Reshaping a nanobody loop against a Flavobacteriales sorting domain

The starting design was a 124-residue nanobody that sat with its CDR3 loop across the strands and an adjoining loop of its target, a secretion system C-terminal sorting domain-containing protein from a Flavobacteriales bacterium.

Target sequence: MIIQPTMLNTSSAIEIQIQENSGTMVIKYNPQTDRTIYDLCDLNGRVIQTGPIHQEETVLDISSLSARKYVMLIVDGDRVISQRVTLAA

Starting nanobody: QVQLQESGGGLVQAGGSLRLSCATSTHISSFYGVAWFRQAPGKEREFVAVLWLDDGSTDYANSVKNRFTISRDNAKNTVYLQMNSLKPEDTAVYYCAALWIVLRSVRERYYANWGQGTQVTVSS

Folding the sequences together gives this model.
Amino acid sequence: MIIQPTMLNTSSAIEIQIQENSGTMVIKYNPQTDRTIYDLCDLNGRVIQTGPIHQEETVLDISSLSARKYVMLIVDGDRVISQRVTLAA
Amino acid sequence: QVQLQESGGGLVQAGGSLRLSCATSTHISSFYGVAWFRQAPGKEREFVAVLWLDDGSTDYANSVKNRFTISRDNAKNTVYLQMNSLKPEDTAVYYCAALWIVLRSVRERYYANWGQGTQVTVSS
Repeated sequence: MIIQPTMLNTSSAIEIQIQENSGTMVIKYNPQTDRTIYDLCDLNGRVIQTGPIHQEETVLDISSLSARKYVMLIVDGDRVISQRVTLAA
Repeated sequence: QVQLQESGGGLVQAGGSLRLSCATSTHISSFYGVAWFRQAPGKEREFVAVLWLDDGSTDYANSVKNRFTISRDNAKNTVYLQMNSLKPEDTAVYYCAALWIVLRSVRERYYANWGQGTQVTVSS
């Protein structure tokens, strides 16, 4: 299943794919700086997972995450991009 | 692009007051939040106050609560920080910053637009 972006807060393209069978999430984002990170947050802004983005595809283990809504944030220098992510039950 | 410009800094005696202004190049309602941060020499930049534009609510750092008030004037596209009962510990460069993402956060890395800063010096 591919979850399409539901909302973009900036002009940058980001794509998030959920791989249900493997419990992984793939972030498709081409970093413009060497200090780019992702923050996967709950809806209250608490950071659940964070990590670097070094290349166009970043793979996250989400097998331990609850079926609920999250916000994915990409921080790439001065650029901040957000997208809602829903993990289905 | 969107620009923020602070003004109103200066030298003031302890116990005094200053009002900082943050003029924005776009309508304030375009942002989800507008916040003030400050950085004293040799210290990390720290959160001071935020105005949430969806409902007009505010949050403050404990160190400034009840002394500082954040407000806005939509007609002037300006956010203010009224600083009362100033202490030498309030001496810092004060920055305004804008949050676009729909997530209430005071983490500075989520603020995409920043002003140049304005110096506030509180002498005893």

Numbering is sequential along each chain and follows no antibody scheme. The binder's Ile101 rested on target Leu73, Val80 and Ser82, its Leu103 on Cys41, Leu43 and Gly45, and its Arg107 on Val47. Target Asp39, lying among hydrophobic side chains, formed a salt bridge with binder Arg109 and a hydrogen bond with binder Tyr110. Every structure and binding outcome here was computed, not measured. Each design was made from the best one so far, the incumbent, and compared with it.

Next to the incumbent, the I101M+V102M design was predicted to bind far worse. Binder Ile101 had lain against the target's strands, while Val102 had no steady partner. With both methionines, no reliable pose emerged, and neither replacement could be blamed alone.

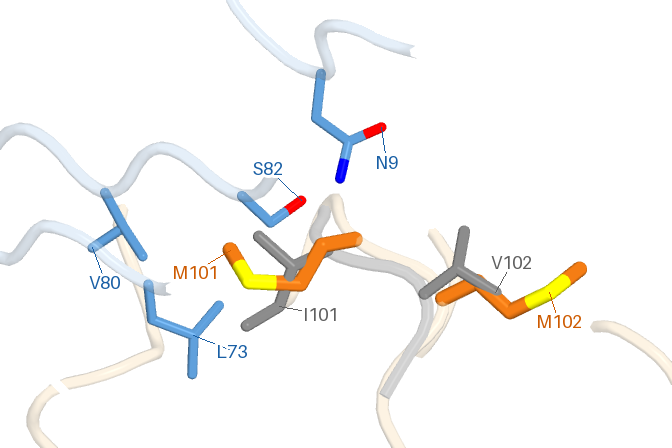
I101M+V102M is laid onto the earlier pose near target Leu73, Val80 and Ser82, with old side chains gray, new ones orange and target residues blue. Throughout, dashed lines are the polar contacts of just the one model drawn; only those that persist from model to model count as bonds in the text.

When R104D was introduced, predicted binding weakened. Binder Arg104 had only grazed target Asn44, and the aspartate design had no dependable pose. So light a contact did not explain the cost of reversing the charge.

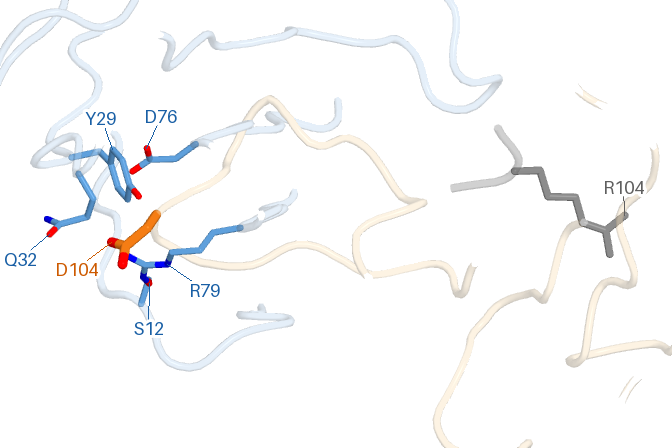
R104D is laid onto the earlier pose, with target Tyr29, Asp76 and Arg79 drawn.

The R109S replacement was strongly unfavorable for modelled binding. Binder Arg109 had stretched over target Ile37 and Val75 to pair with Asp39. Serine offers neither that reach nor that charge, which probably explained why the nanobody could no longer be placed with confidence.

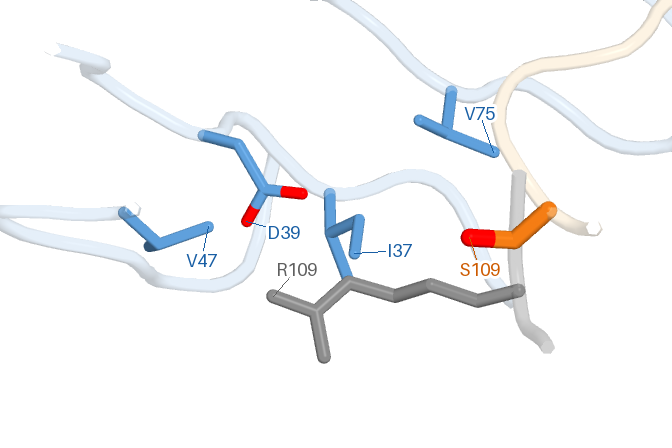
R109S is shown with target Ile37, Asp39 and Val75.

The A112S design was expected to bind about as well as the incumbent, which stayed in place. Alanine and serine both just brushed target Asp78 and Val80, so the added hydroxyl apparently mattered little.

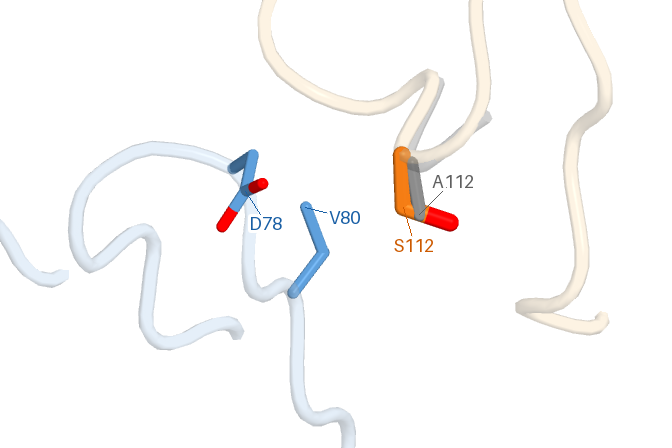
A112S is shown with target Asp78 and Val80.

With Y110K, computed binding fell sharply. Binder Tyr110 had hydrogen-bonded to target Asp39 and leaned on Leu73 and Val75, whereas the lysine design found no convincing pose. A flexible, positively charged chain seemed a poor substitute for the ring, even beside an acid.

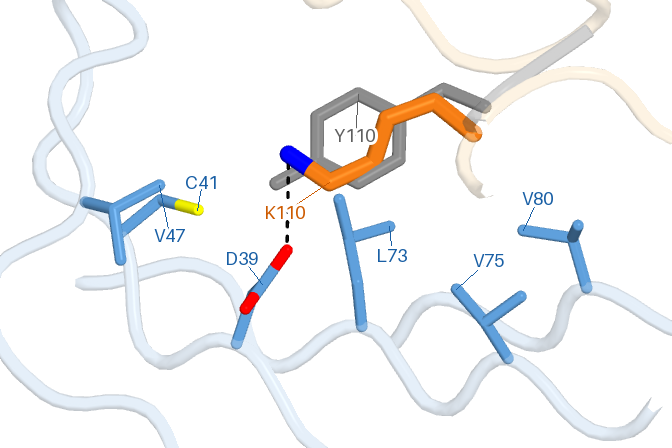
Y110K is shown with target Asp39, Leu73 and Val75.

The predicted effect of I101W was highly unfavorable. Isoleucine had fitted against target Leu73, Val80 and Ser82, but tryptophan left the pose uncertain. Its broad indole may have been too large for that space.

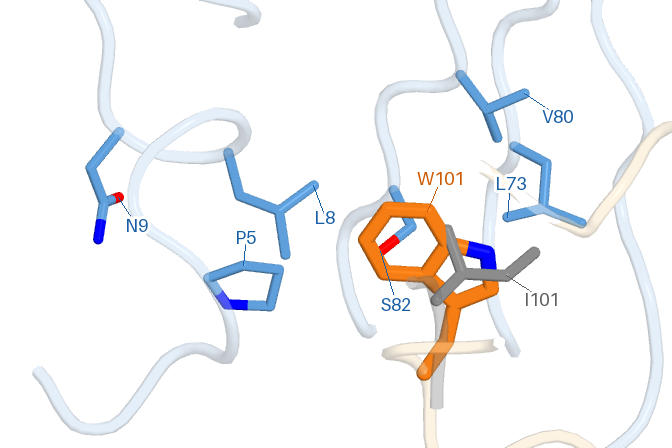
I101W is shown with target Leu73, Val80 and Ser82.

Against the incumbent, the I101A design was predicted to bind better, and it took over. Alanine only skimmed target Val71, Leu73 and Ser82, but the pose shifted: binder Leu103 traded target Leu43 for Val71, and binder Tyr110 reached Cys41. Removing bulk seemingly let the rest of the loop settle more favorably.

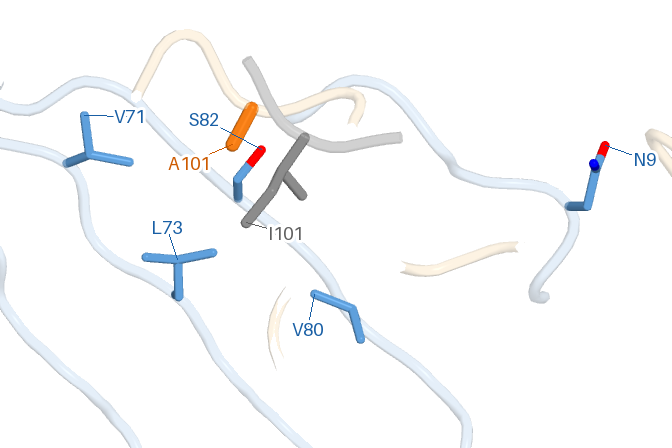
I101A is shown with target Val71, Leu73, Val80 and Ser82.

When Y110N entered this new incumbent, modelled binding was greatly weakened. Tyrosine had covered target Cys41, Leu73 and Val75 while bonding to Asp39, and asparagine yielded no trustworthy pose. An amide can donate a hydrogen bond, but this one probably lacked the reach and surface of a ring.

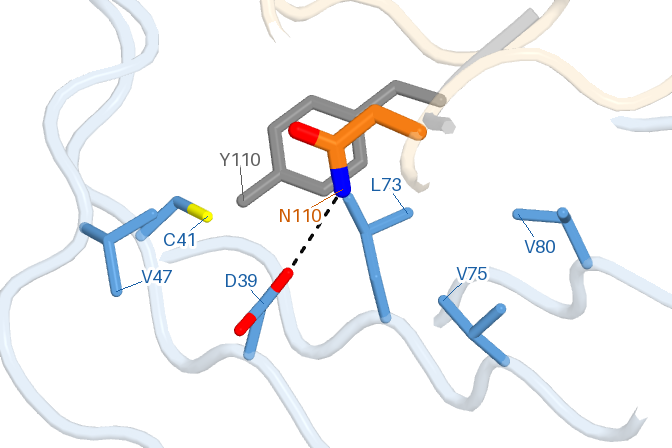
Y110N is shown with target Asp39, Cys41, Leu73 and Val75.

The N113Y replacement was unfavorable for predicted binding. Binder Asn113 had made no lasting contact with the target, yet tyrosine there left the complex poorly defined. The contacts offered no explanation.

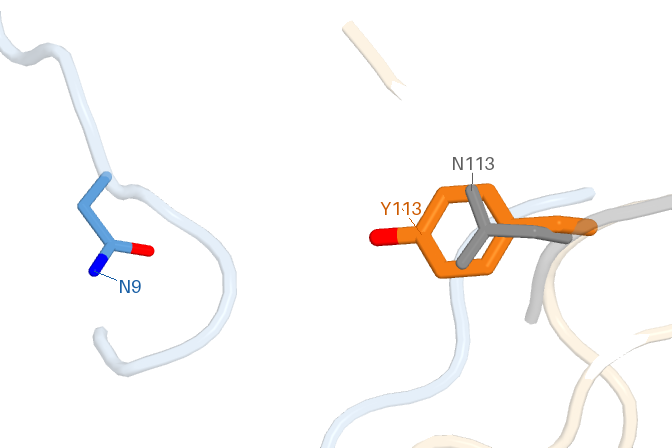
N113Y is shown with target Asn9.

The Y110H design was computed to bind far better than the incumbent, and the replacement was carried forward with I101A. Histidine kept the hydrogen bond to target Asp39 and the packing against Leu73, giving up Cys41 and Val75. Elsewhere, binder Leu103, Arg104 and Arg107 gained contact with target Leu43, Asn44 and Val47, respectively. A smaller polar ring may have satisfied the aspartate while letting CDR3 approach the target's loop.

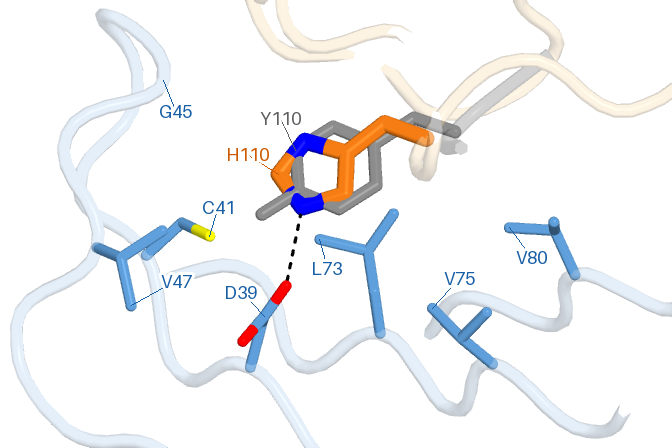
Y110H is shown with target Asp39, Cys41, Leu73 and Val75.

Introducing R109Y greatly reduced predicted binding. Arginine had touched target Ile37 and formed the salt bridge to Asp39, while tyrosine hydrogen-bonded to Asp39 and lay against Val75. A neutral hydrogen bond apparently could not replace the charge pair.

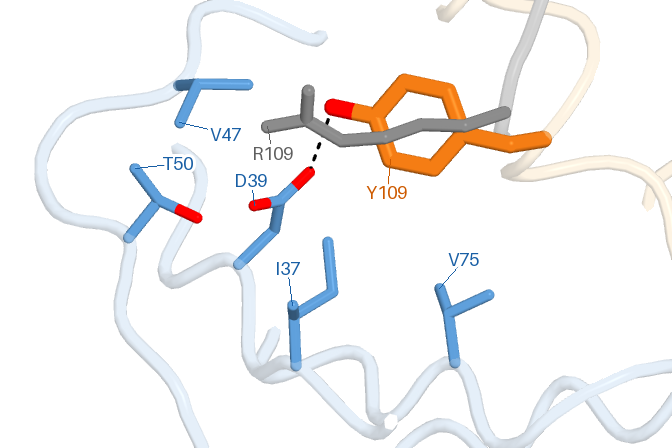
R109Y is shown with target Ile37, Asp39 and Val75.

For A101F, the modelled effect was strongly unfavorable. Alanine had scarcely met target Leu73 and Ser82, whereas phenylalanine pressed on both and on Val80, and the pose moved. As with isoleucine, more local contact probably came at the expense of the whole loop's fit.

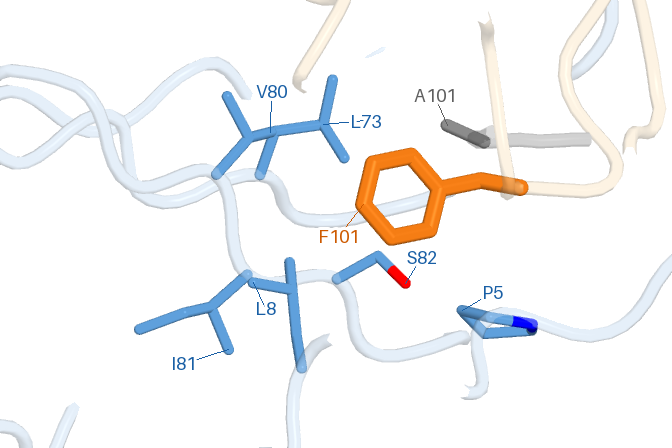
A101F is shown with target Leu73, Val80 and Ser82.

Beside the incumbent, the R109M design was expected to bind much worse. Methionine kept contact with target Ile37 and added Val75, but the salt bridge vanished and the pose changed. A long nonpolar chain mimics arginine's stem, so this result again pointed to the charged tip.

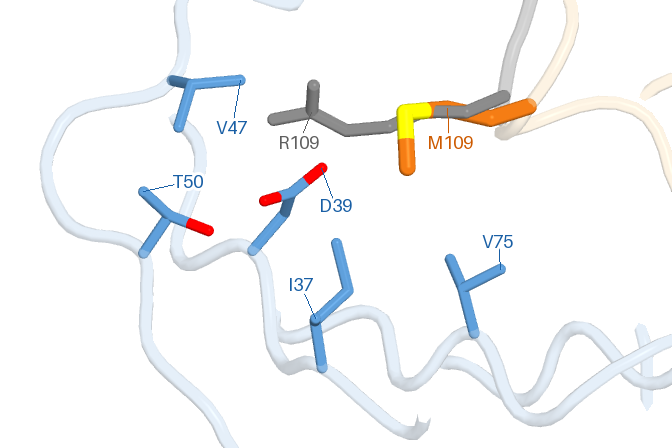
R109M is shown with target Ile37, Asp39 and Val75.

When A112W was introduced, computed binding dropped steeply. Binder Ala112 had by now been resting on target Val80. Tryptophan instead met Thr6 and Arg79 and hydrogen-bonded to the backbone of Asp78. These new target contacts presumably did not repay the cost of accommodating so large a ring.

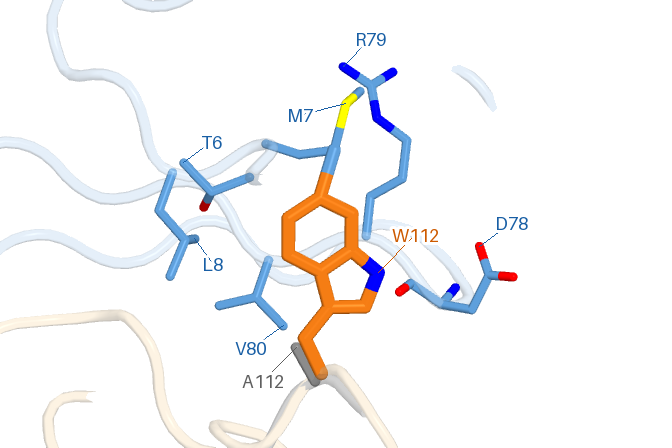
A112W is shown with target Thr6, Asp78, Arg79 and Val80.

The pair V102P+R107I was favorable for predicted binding, and both joined the incumbent. Binder Val102 had only brushed target Leu43, Val71 and Arg84, while proline sat firmly against the latter two. Binder Ile107 grazed target Gly45 and Val47, a lighter touch on Val47 than arginine's. Binder Ala101 also settled onto target Leu73, and Ala112 left Val80. Proline may have stiffened the loop in a useful shape, but neither replacement was tested alone.

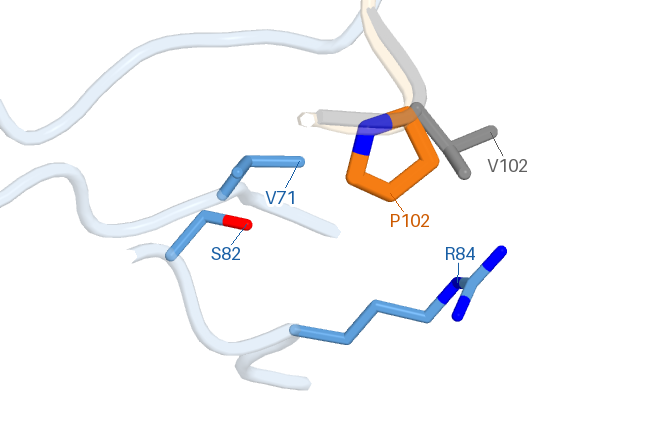
V102P is shown with target Val71, Ser82 and Arg84.

Compared with that incumbent, the A101I+L103V design was predicted to bind far worse. Isoleucine extended position 101's contacts from target Leu73 to Val80 and Ser82. Binder Leu103 had spanned target Cys41, Leu43, Gly45, Val71 and Leu73, but valine reached only Val71. Binder Pro102 lost its packing, and Arg104 lost a backbone hydrogen bond to target Leu43. Added bulk at 101, shorter reach at 103, or both could have been responsible.

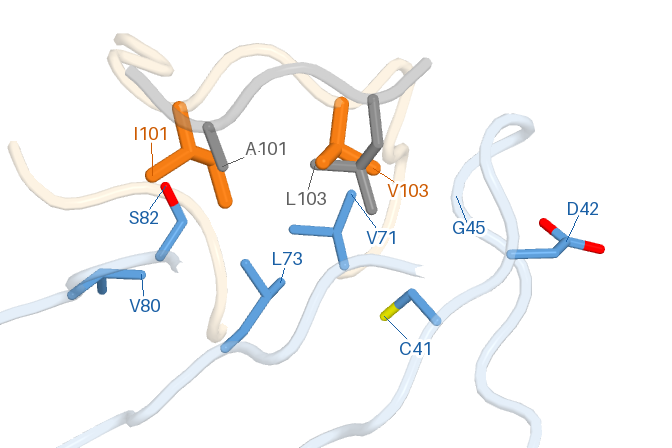
A101I+L103V is shown with target Cys41, Gly45, Val71, Leu73 and Val80.

With R109I+H110M, modelled binding was severely weakened. Binder Arg109 and His110 had both engaged target Asp39, and their nonpolar replacements gave no reliable pose. Leaving the carboxylate without those partners was a likely cause, though each replacement's share remained unknown.

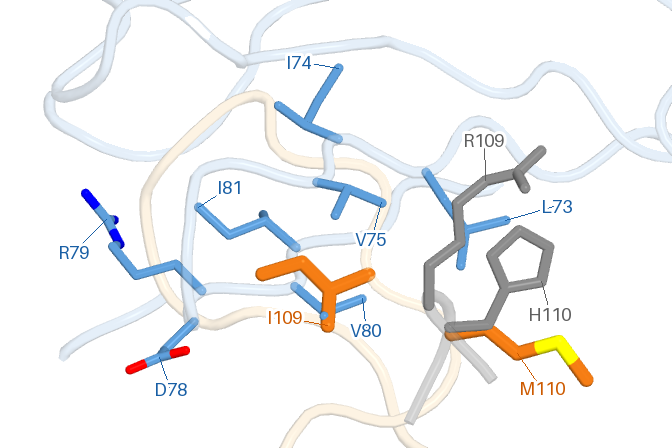
R109I+H110M is laid onto the earlier pose, with target Leu73, Val75 and Val80 drawn.

The best design overall carried I101A+V102P+R107I+Y110H. It had a confidently modelled interface and was predicted to bind far better than the start.

Final nanobody: QVQLQESGGGLVQAGGSLRLSCATSTHISSFYGVAWFRQAPGKEREFVAVLWLDDGSTDYANSVKNRFTISRDNAKNTVYLQMNSLKPEDTAVYYCAALWAPLRSVIERHYANWGQGTQVTVSS

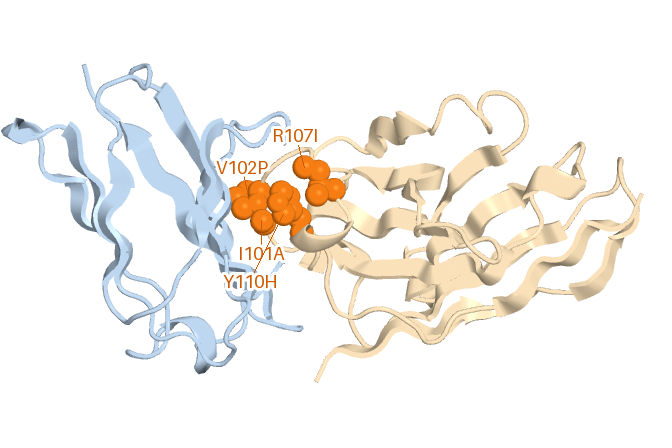
The final complex is shown with the target pale blue, the binder pale orange and the side chains that differ from the start as orange spheres.

The predictions favored a binder that met target Asp39 with both a long, positively charged side chain and a compact hydrogen-bonding ring: Arg109, lying over target Ile37 and Val75, and His110, resting on Leu73. They also favored a small residue at binder position 101. In the preferred arrangement, binder Leu103 bridged the target's loop and strands, Arg104 bonded through its backbone to target Leu43, and Pro102 lay against target Val71 and Arg84, although the proline was only assessed together with Ile107. The predictions argued against bulky side chains at binder positions 101 and 112, loss of the charge at 109 or the ring at 110, aspartate at 104 and tyrosine at 113.